The binder covers a surface formed by two helical stretches of its target, an AlpA family transcriptional regulator from the Burkholderia cepacia complex, and by the loop that follows the first. One side of this surface is rich in lysine and arginine, while the other presents a tryptophan among alanines.

Target sequence: MKMLSSAQVRAKLGGVSKTCLYDYVKRRGFPGPVKLFETRSVWIESEVDAWLEARIAEHRAATAAGEVPFSVKRSQRALAAQHAEA

The binder is a nanobody (VHH) of 126 residues, numbered sequentially along the chain rather than by an antibody scheme.

Starting design: QVQLVESGGGLVQAGDSLRLSCAASGRTASINAMAWFRQAPGKEREFVAAINWFGSQTYYADSVRGRFTISKDNAKNTVNLRMNSLKSEDTAIYYCAALLLSVYGEPDDRNYYAYWGQGTQVTVSS

In silico complex, binder last:
Amino acid sequence: MKMLSSAQVRAKLGGVSKTCLYDYVKRRGFPGPVKLFETRSVWIESEVDAWLEARIAEHRAATAAGEVPFSVKRSQRALAAQHAEA
Amino acid sequence: QVQLVESGGGLVQAGDSLRLSCAASGRTASINAMAWFRQAPGKEREFVAAINWFGSQTYYADSVRGRFTISKDNAKNTVNLRMNSLKSEDTAIYYCAALLLSVYGEPDDRNYYAYWGQGTQVTVSS
Repeated sequence: MKMLSSAQVRAKLGGVSKTCLYDYVKRRGFPGPVKLFETRSVWIESEVDAWLEARIAEHRAATAAGEVPFSVKRSQRALAAQHAEA
Repeated sequence: QVQLVESGGGLVQAGDSLRLSCAASGRTASINAMAWFRQAPGKEREFVAAINWFGSQTYYADSVRGRFTISKDNAKNTVNLRMNSLKSEDTAIYYCAALLLSVYGEPDDRNYYAYWGQGTQVTVSS
């Protein structure tokens, strides 16, 4: 098991800010940190990698279908379809 | 497409425990979070608990915090809800729901969930 600091996670994400990282945790399902102590949080590398792999796969699938990956219109269409069923 | 099947509901007495399970099948690689919502007669569907698929982060409605525990098994594509210290006000149909990778949103908002199970009844008598 390998653990990553906030800086190492941000580097793996392509150099995002801390604010962007926490937004990913809150709104994009990015794995949250694990607390080692009251003030010491780390990320589990395998969880981070699994999230990255899933998002890359989703991007590749959208591109192969001739669509814009993660577009607002695509998300709205999926939510609208589910609301009609419920 | 993602199919969700709930199980474990039933009739119990106040103070009892129950464990609900939700099995996901189909295109499960697109799942970003799984959640439980509930709906009592004459009420709107309300958030109960959620868990991120790529980590261990959990979310609870205030009314169930400390009594209910959400957990997952990624290998089996299942999510469980252990409900302790059940009260009559916990009586409802409980729905499993899946939030997709393509969605930008917080896991406690029912409007972000794309797929839903048919529900399992939980009835708590005193």

All structures and outcomes here are computed, not measured, and real binding may differ. Each variant carries mutations in the binder and is compared with its parent, the best design up to that point.

## Variant 1: Y104F and Y115D

If Y104F and Y115D were made together, binding would probably be severely compromised. In the parent, Y104 of CDR3 hydrogen-bonds to target D23 and lies against D23, R27 and R28, whereas Y115 only grazes target Q82. The variant has no reliably modelled pose. Phenylalanine lacks the hydroxyl suited to bonding with an aspartate, a plausible cause, but the new charge at 115 may also contribute.

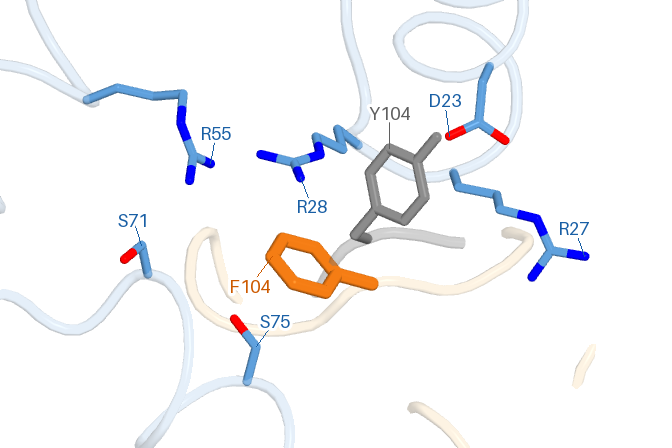
Y104F, with the old side chain in gray, the new one in orange and target residues, including D23, R27 and R28, in blue. The close-ups each come from a single predicted structure, whose polar contacts are dashed; the text goes by what most predictions agree on, which may be fewer bonds.

## Variant 2: S30H and Y115Q

As far as predicted binding goes, S30H with Y115Q is neutral. In CDR1, histidine turns the serine's slight contact with target E58 into a hydrogen bond, while glutamine at 115 gives up the marginal contact with target Q82. Either both changes matter little or they cancel. The parent is kept.

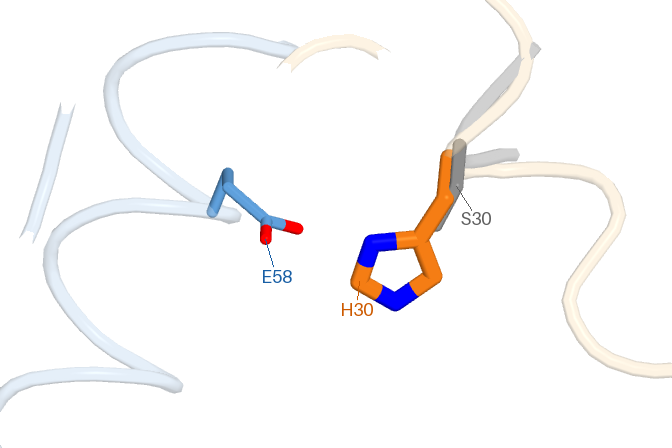
S30H beside target E58.

## Variant 3: L100G

Taken on its own, L100G appears to disfavor binding in the model. L100 of CDR3 makes no lasting contact with the target, yet with glycine there the complex cannot be placed with confidence. Lost contacts do not explain this. The leucine may support the loop's shape, which a flexible glycine would hold less well.

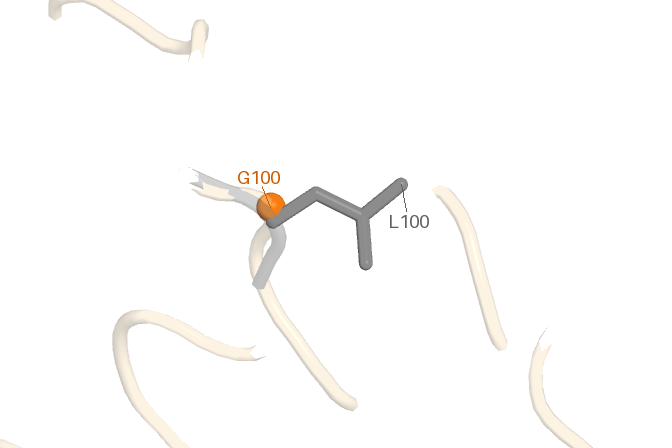
L100G, with no target residue near enough to be drawn.

## Variant 4: A114T

Compared with the parent, A114T leaves computed binding essentially flat. Neither alanine nor threonine at this CDR3 position touches the target consistently, so the added hydroxyl and methyl groups seem to have nothing to engage. The mutation is not carried forward.

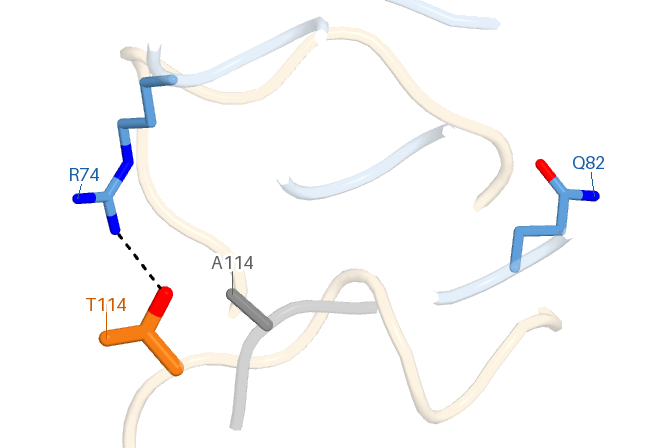
A114T with target R74 and Q82.

## Variant 5: N32S and E106D

With N32S and E106D present, the binder's hold is expected to tighten. In CDR1, N32 hydrogen-bonds to the backbone of target R28, but the smaller serine merely brushes target G29. In CDR3, E106 rests on target K26 and forms salt bridges with K26 and R27; the shorter aspartate keeps only the bridge to R27.

The gains lie elsewhere. Binder N52 now hydrogen-bonds to the backbone of target F30, F54 reaches target P31, and L101 meets target W51. Shorter side chains may let the neighboring loops settle closer, although neither mutation can be credited alone. This variant becomes the parent.

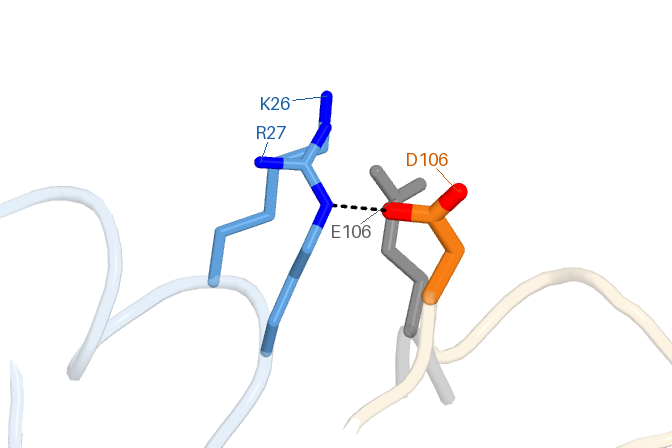
E106D with target K26 and R27.

## Variant 6: L100R and G105D

Were L100R and G105D introduced, binding would probably be much weaker. Both form salt bridges: R100, at a previously non-contacting position, with target E58, and D105 with target R27, in place of the glycine's backbone-to-backbone hydrogen bond.

The binder shifts, however. Its Q57 gains hydrogen bonds to the backbone of target F30 and G32, and Y104 meets target G29, but the bonds from S30 to target E58 and N52 to target F30 disappear, as does L101's packing on target W51. Complementary charges apparently fail to repay the disturbed fit.

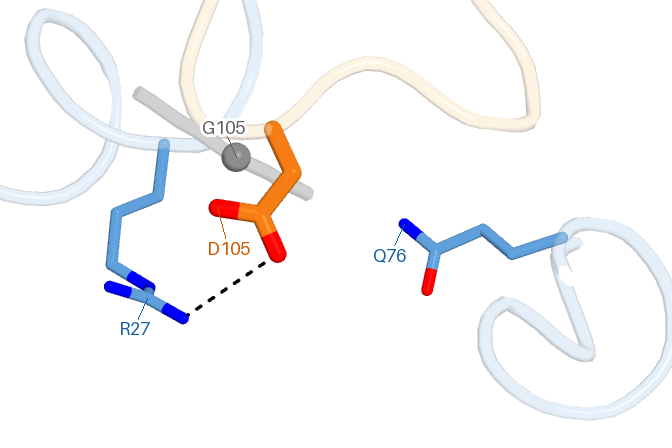
G105D with target R27 and Q76.

## Variant 7: L99R

For binding, L99R is predicted to be beneficial. The leucine in CDR3 has no persistent target contact, while the longer arginine lightly touches target K26, R27, R28 and G29. The pose adjusts: binder N52 trades a hydrogen bond to the backbone of target G29 for one to that of V25 and packs against G29, and binder Q57 comes to rest on V25.

Charge attraction is an unlikely explanation, since arginine is approaching a basic patch. The benefit more probably comes from the reseating of CDR2. L99R joins N32S and E106D in the parent.

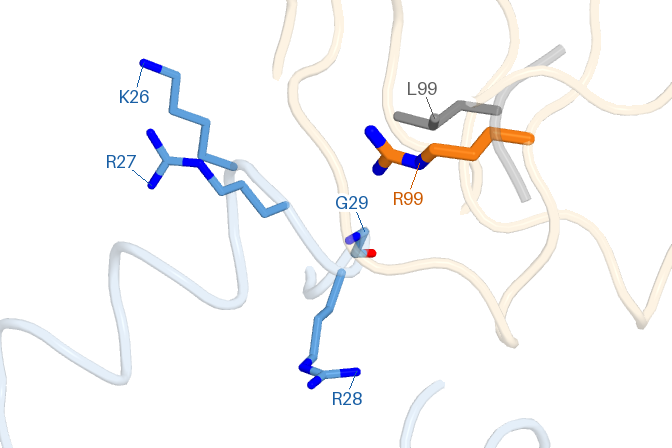
L99R with target K26, R27, R28 and G29.

## Variant 8: G55E

By itself, G55E appears strongly to disfavor binding in the prediction. G55 of CDR2 sits just within reach of target P31 and E47, and glutamate here leaves the binder without a dependable pose. There may be little room for a side chain, or the turn may need glycine's backbone freedom. Repulsion from E47 could add to either problem.

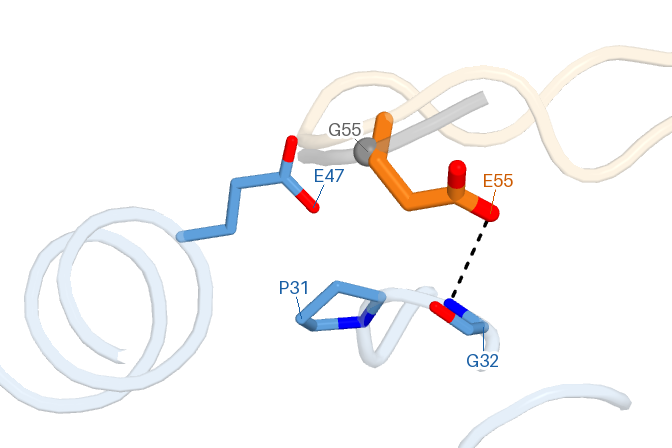
G55E with target P31, G32 and E47.

## Variant 9: P107E

Against the parent, the computed effect of P107E on binding is strongly negative. P107 of CDR3 packs against target K26, and glutamate replaces that contact with a salt bridge. Binder N52 loses its bond to the backbone of target V25 and its packing on G29, bonding to the G29 backbone instead. Binder Q57 leaves V25 and bonds to the backbone of target G32.

This largely undoes the arrangement that came with L99R, suggesting that proline's rigidity and packing are worth more than the charge pair.

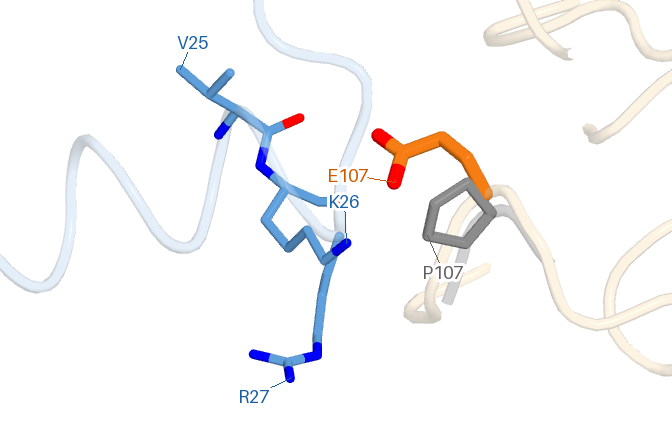
P107E with target V25, K26 and R27.

## Variant 10: N52Y and V103G

Once N52Y and V103G are in place, the binder's grip is expected to loosen. N52 hydrogen-bonds to the backbone of target V25 and F30 and packs on G29. Tyrosine bonds to the V25 and K26 backbone and spreads over V25, G29 and F30. Position 103 stays peripheral, skimming target R27 as valine and R27 and R28 as glycine.

Meanwhile, binder Q57 loses its packing on V25, and Y59 loses its bond to the V25 backbone and its packing on K26. The large ring may crowd out these neighbors, though added flexibility at 103 could share the blame.

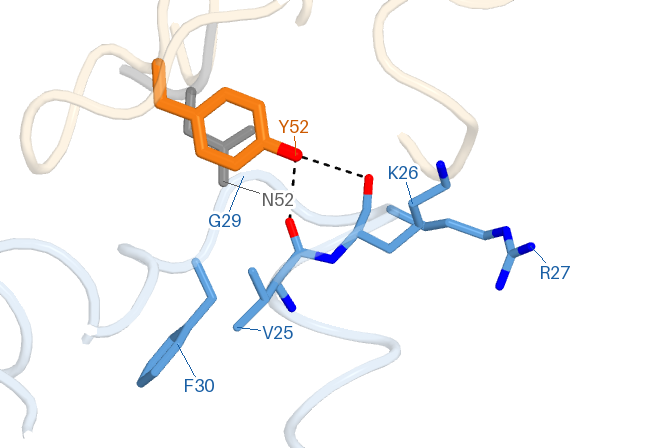
N52Y with target V25, K26, G29 and F30.

## Variant 11: F54S and D106P

If F54S and D106P were combined, binding would probably suffer greatly. F54 of CDR2 covers the nonpolar patch of target P31, A50, W51 and A54, and D106 pairs with target R27. No trustworthy pose emerges for the variant. Serine is too small and polar to cover that patch, and proline removes the charge while constraining the backbone, so either could be responsible.

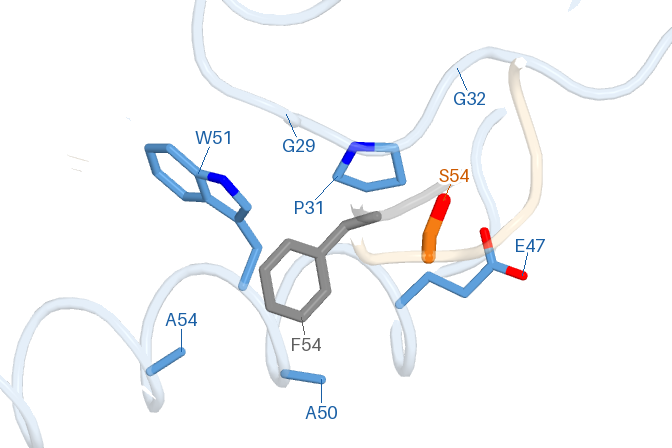
F54S with target residues including P31, A50, W51 and A54.

## Variant 12: R99S and Y113L

Where predicted binding is concerned, R99S with Y113L is highly detrimental. Serine loses the arginine's light contacts along target K26 to G29. Leucine at 113 in CDR3 grazes target A78, where tyrosine had no regular contact. The pose moves, and binder F54 comes off target P31. This fits a positioning role for R99, but the loss of the aromatic ring at 113 may matter too.

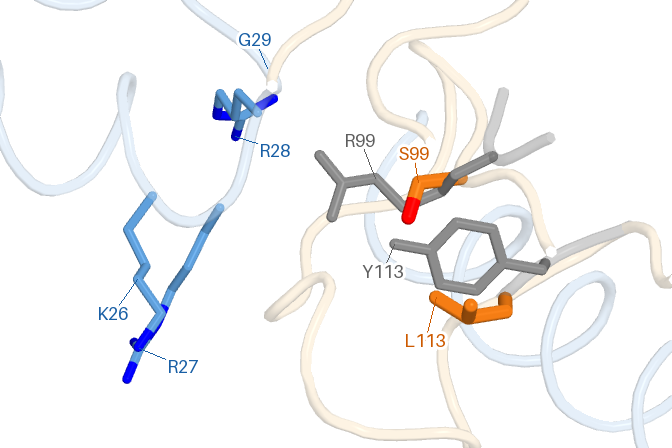
R99S and Y113L, with target K26, R27, R28 and G29.

## Variant 13: G55V

Considered alone, G55V is modelled as strongly unfavorable to binding. The glycine's faint contacts with target P31 and E47 give way to an uncertain pose, as they did with glutamate. Because valine is uncharged, repulsion cannot account for both results. Limited space or a backbone shape suited to glycine is the more likely common cause.

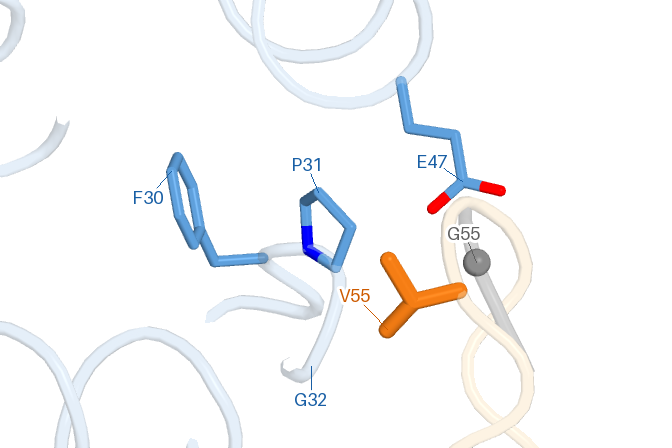
G55V laid onto the parent's pose, with target F30, P31, G32 and E47.

## Variant 14: R99Y and G105Q

Relative to the parent, R99Y with G105Q is computed to be sharply negative for binding. R99 skims target K26 to G29, and G105 bonds backbone to backbone with target R27; after the mutations, the model finds no convincing pose. Both replacements of G105 accompany large losses, suggesting that this close approach suits glycine, although neither is tested alone.

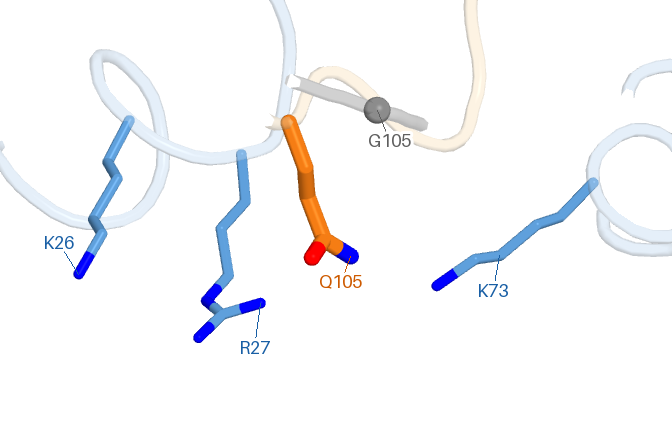
G105Q with target K26, R27 and K73.

## Variant 15: Y113F

With Y113F present, the binder's hold is predicted to stay much the same. Neither ring makes sustained contact with the target, so the hydroxyl seems dispensable. Whether the ring itself is needed remains open. The parent is retained.

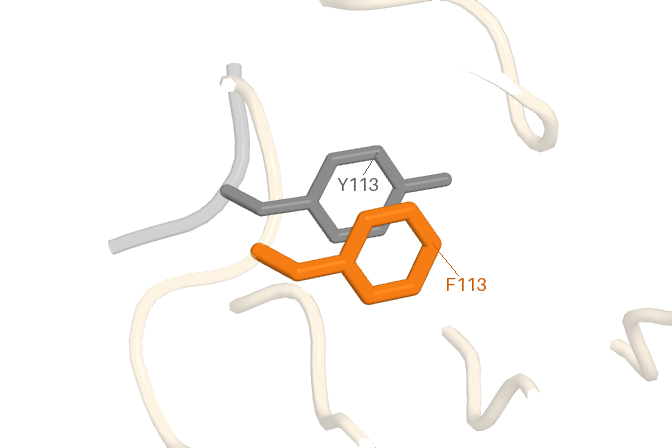
Y113F, with no target residue close enough to appear.

## Variant 16: F54T and N111S

Should F54T and N111S be made, binding would probably be badly impaired. Threonine cannot match the phenylalanine's reach across target P31, A50, W51 and A54, and the variant's placement is unreliable. N111 of CDR3 has no stable target contact to lose. F54T is therefore the likelier cause, in keeping with the F54S variant, though an effect of N111S on loop shape is possible.

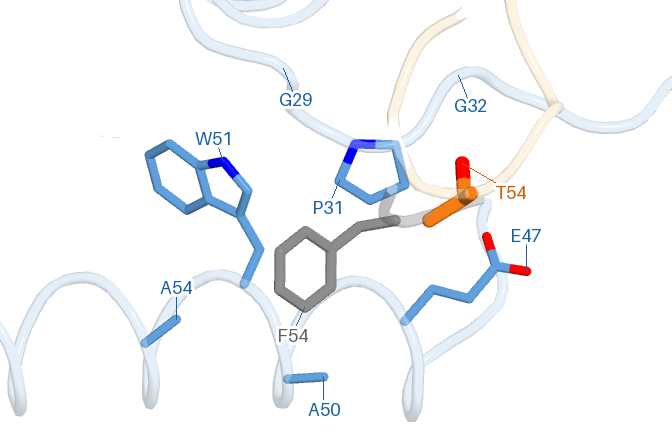
F54T with target residues including P31, A50, W51 and A54.

## Variant 17: L101F

In terms of expected binding, L101F is very detrimental. L101 of CDR3 nestles against target W51, A54, R55 and E58, and its backbone hydrogen-bonds to R55. Phenylalanine packs against the same residues but loses that bond. The larger ring may push the backbone away, so a hydrophobic side chain alone does not seem to be enough.

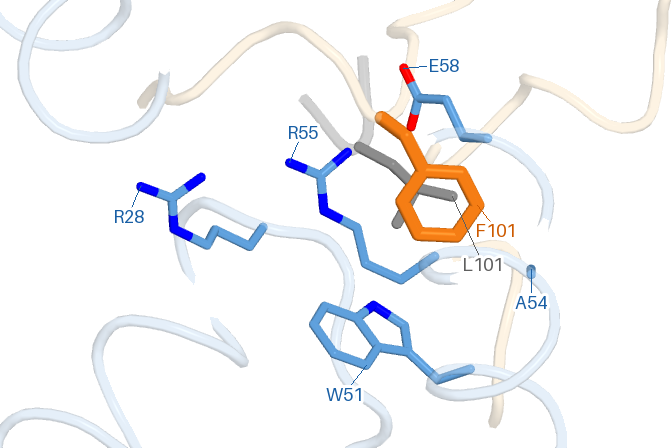
L101F with target R28, W51, A54, R55 and E58.

## Variant 18: L101V and Y104G

Taken together, L101V and Y104G appear to weaken modelled binding greatly. The shorter valine still meets target A54, R55 and E58, but loses W51 and the backbone bond to R55. Glycine at 104 gives up the tyrosine's hydrogen bond to target D23 and its packing, leaving only glancing contact with target R27 and R28. Both sides of the interface are thinned, and the cost cannot be divided between them.

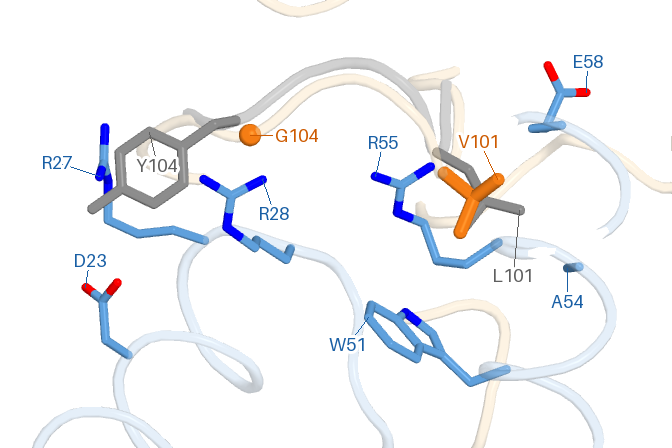
L101V and Y104G with target D23, R27, R28, W51, A54, R55 and E58.

## The resulting design

The best design is variant 7, which carries N32S, L99R and E106D. It is predicted to bind far better than the starting design, and its interface is modelled with confidence.

Final sequence: QVQLVESGGGLVQAGDSLRLSCAASGRTASISAMAWFRQAPGKEREFVAAINWFGSQTYYADSVRGRFTISKDNAKNTVNLRMNSLKSEDTAIYYCAARLLSVYGDPDDRNYYAYWGQGTQVTVSS

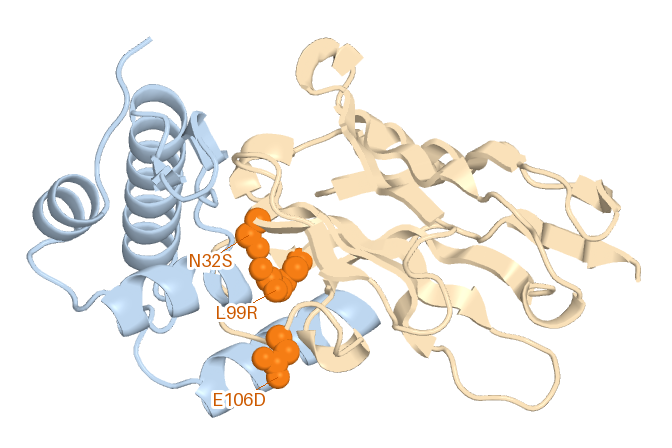
The whole final complex, with the target in pale blue, the binder in pale orange and the side chains that differ from the start as orange spheres.

On the target's nonpolar patch, the predictions favor a large hydrophobic ring at binder position 54, covering P31, A50, W51 and A54. Beside it they favor leucine at 101, which reaches target W51 while keeping its backbone bond to R55. The binder's R27 and S30 add polar contacts with target E58.

On the basic side, they favor tyrosine at 104 to bond with target D23 and pack on R27 and R28, glycine at 105 and aspartate at 106 to engage target R27, and proline at 107 against target K26. Arginine at 99 seems to help seat binder N52, Q57 and Y59 along the target's V25 to F30 stretch. Serine at 32 is favored as tested, together with D106.

The predictions argue against replacing G55, against glycine at 100, and against small polar residues at 54 or a bulkier one at 101. They also discourage new salt bridges and larger side chains that come at the expense of existing packing and backbone hydrogen bonds.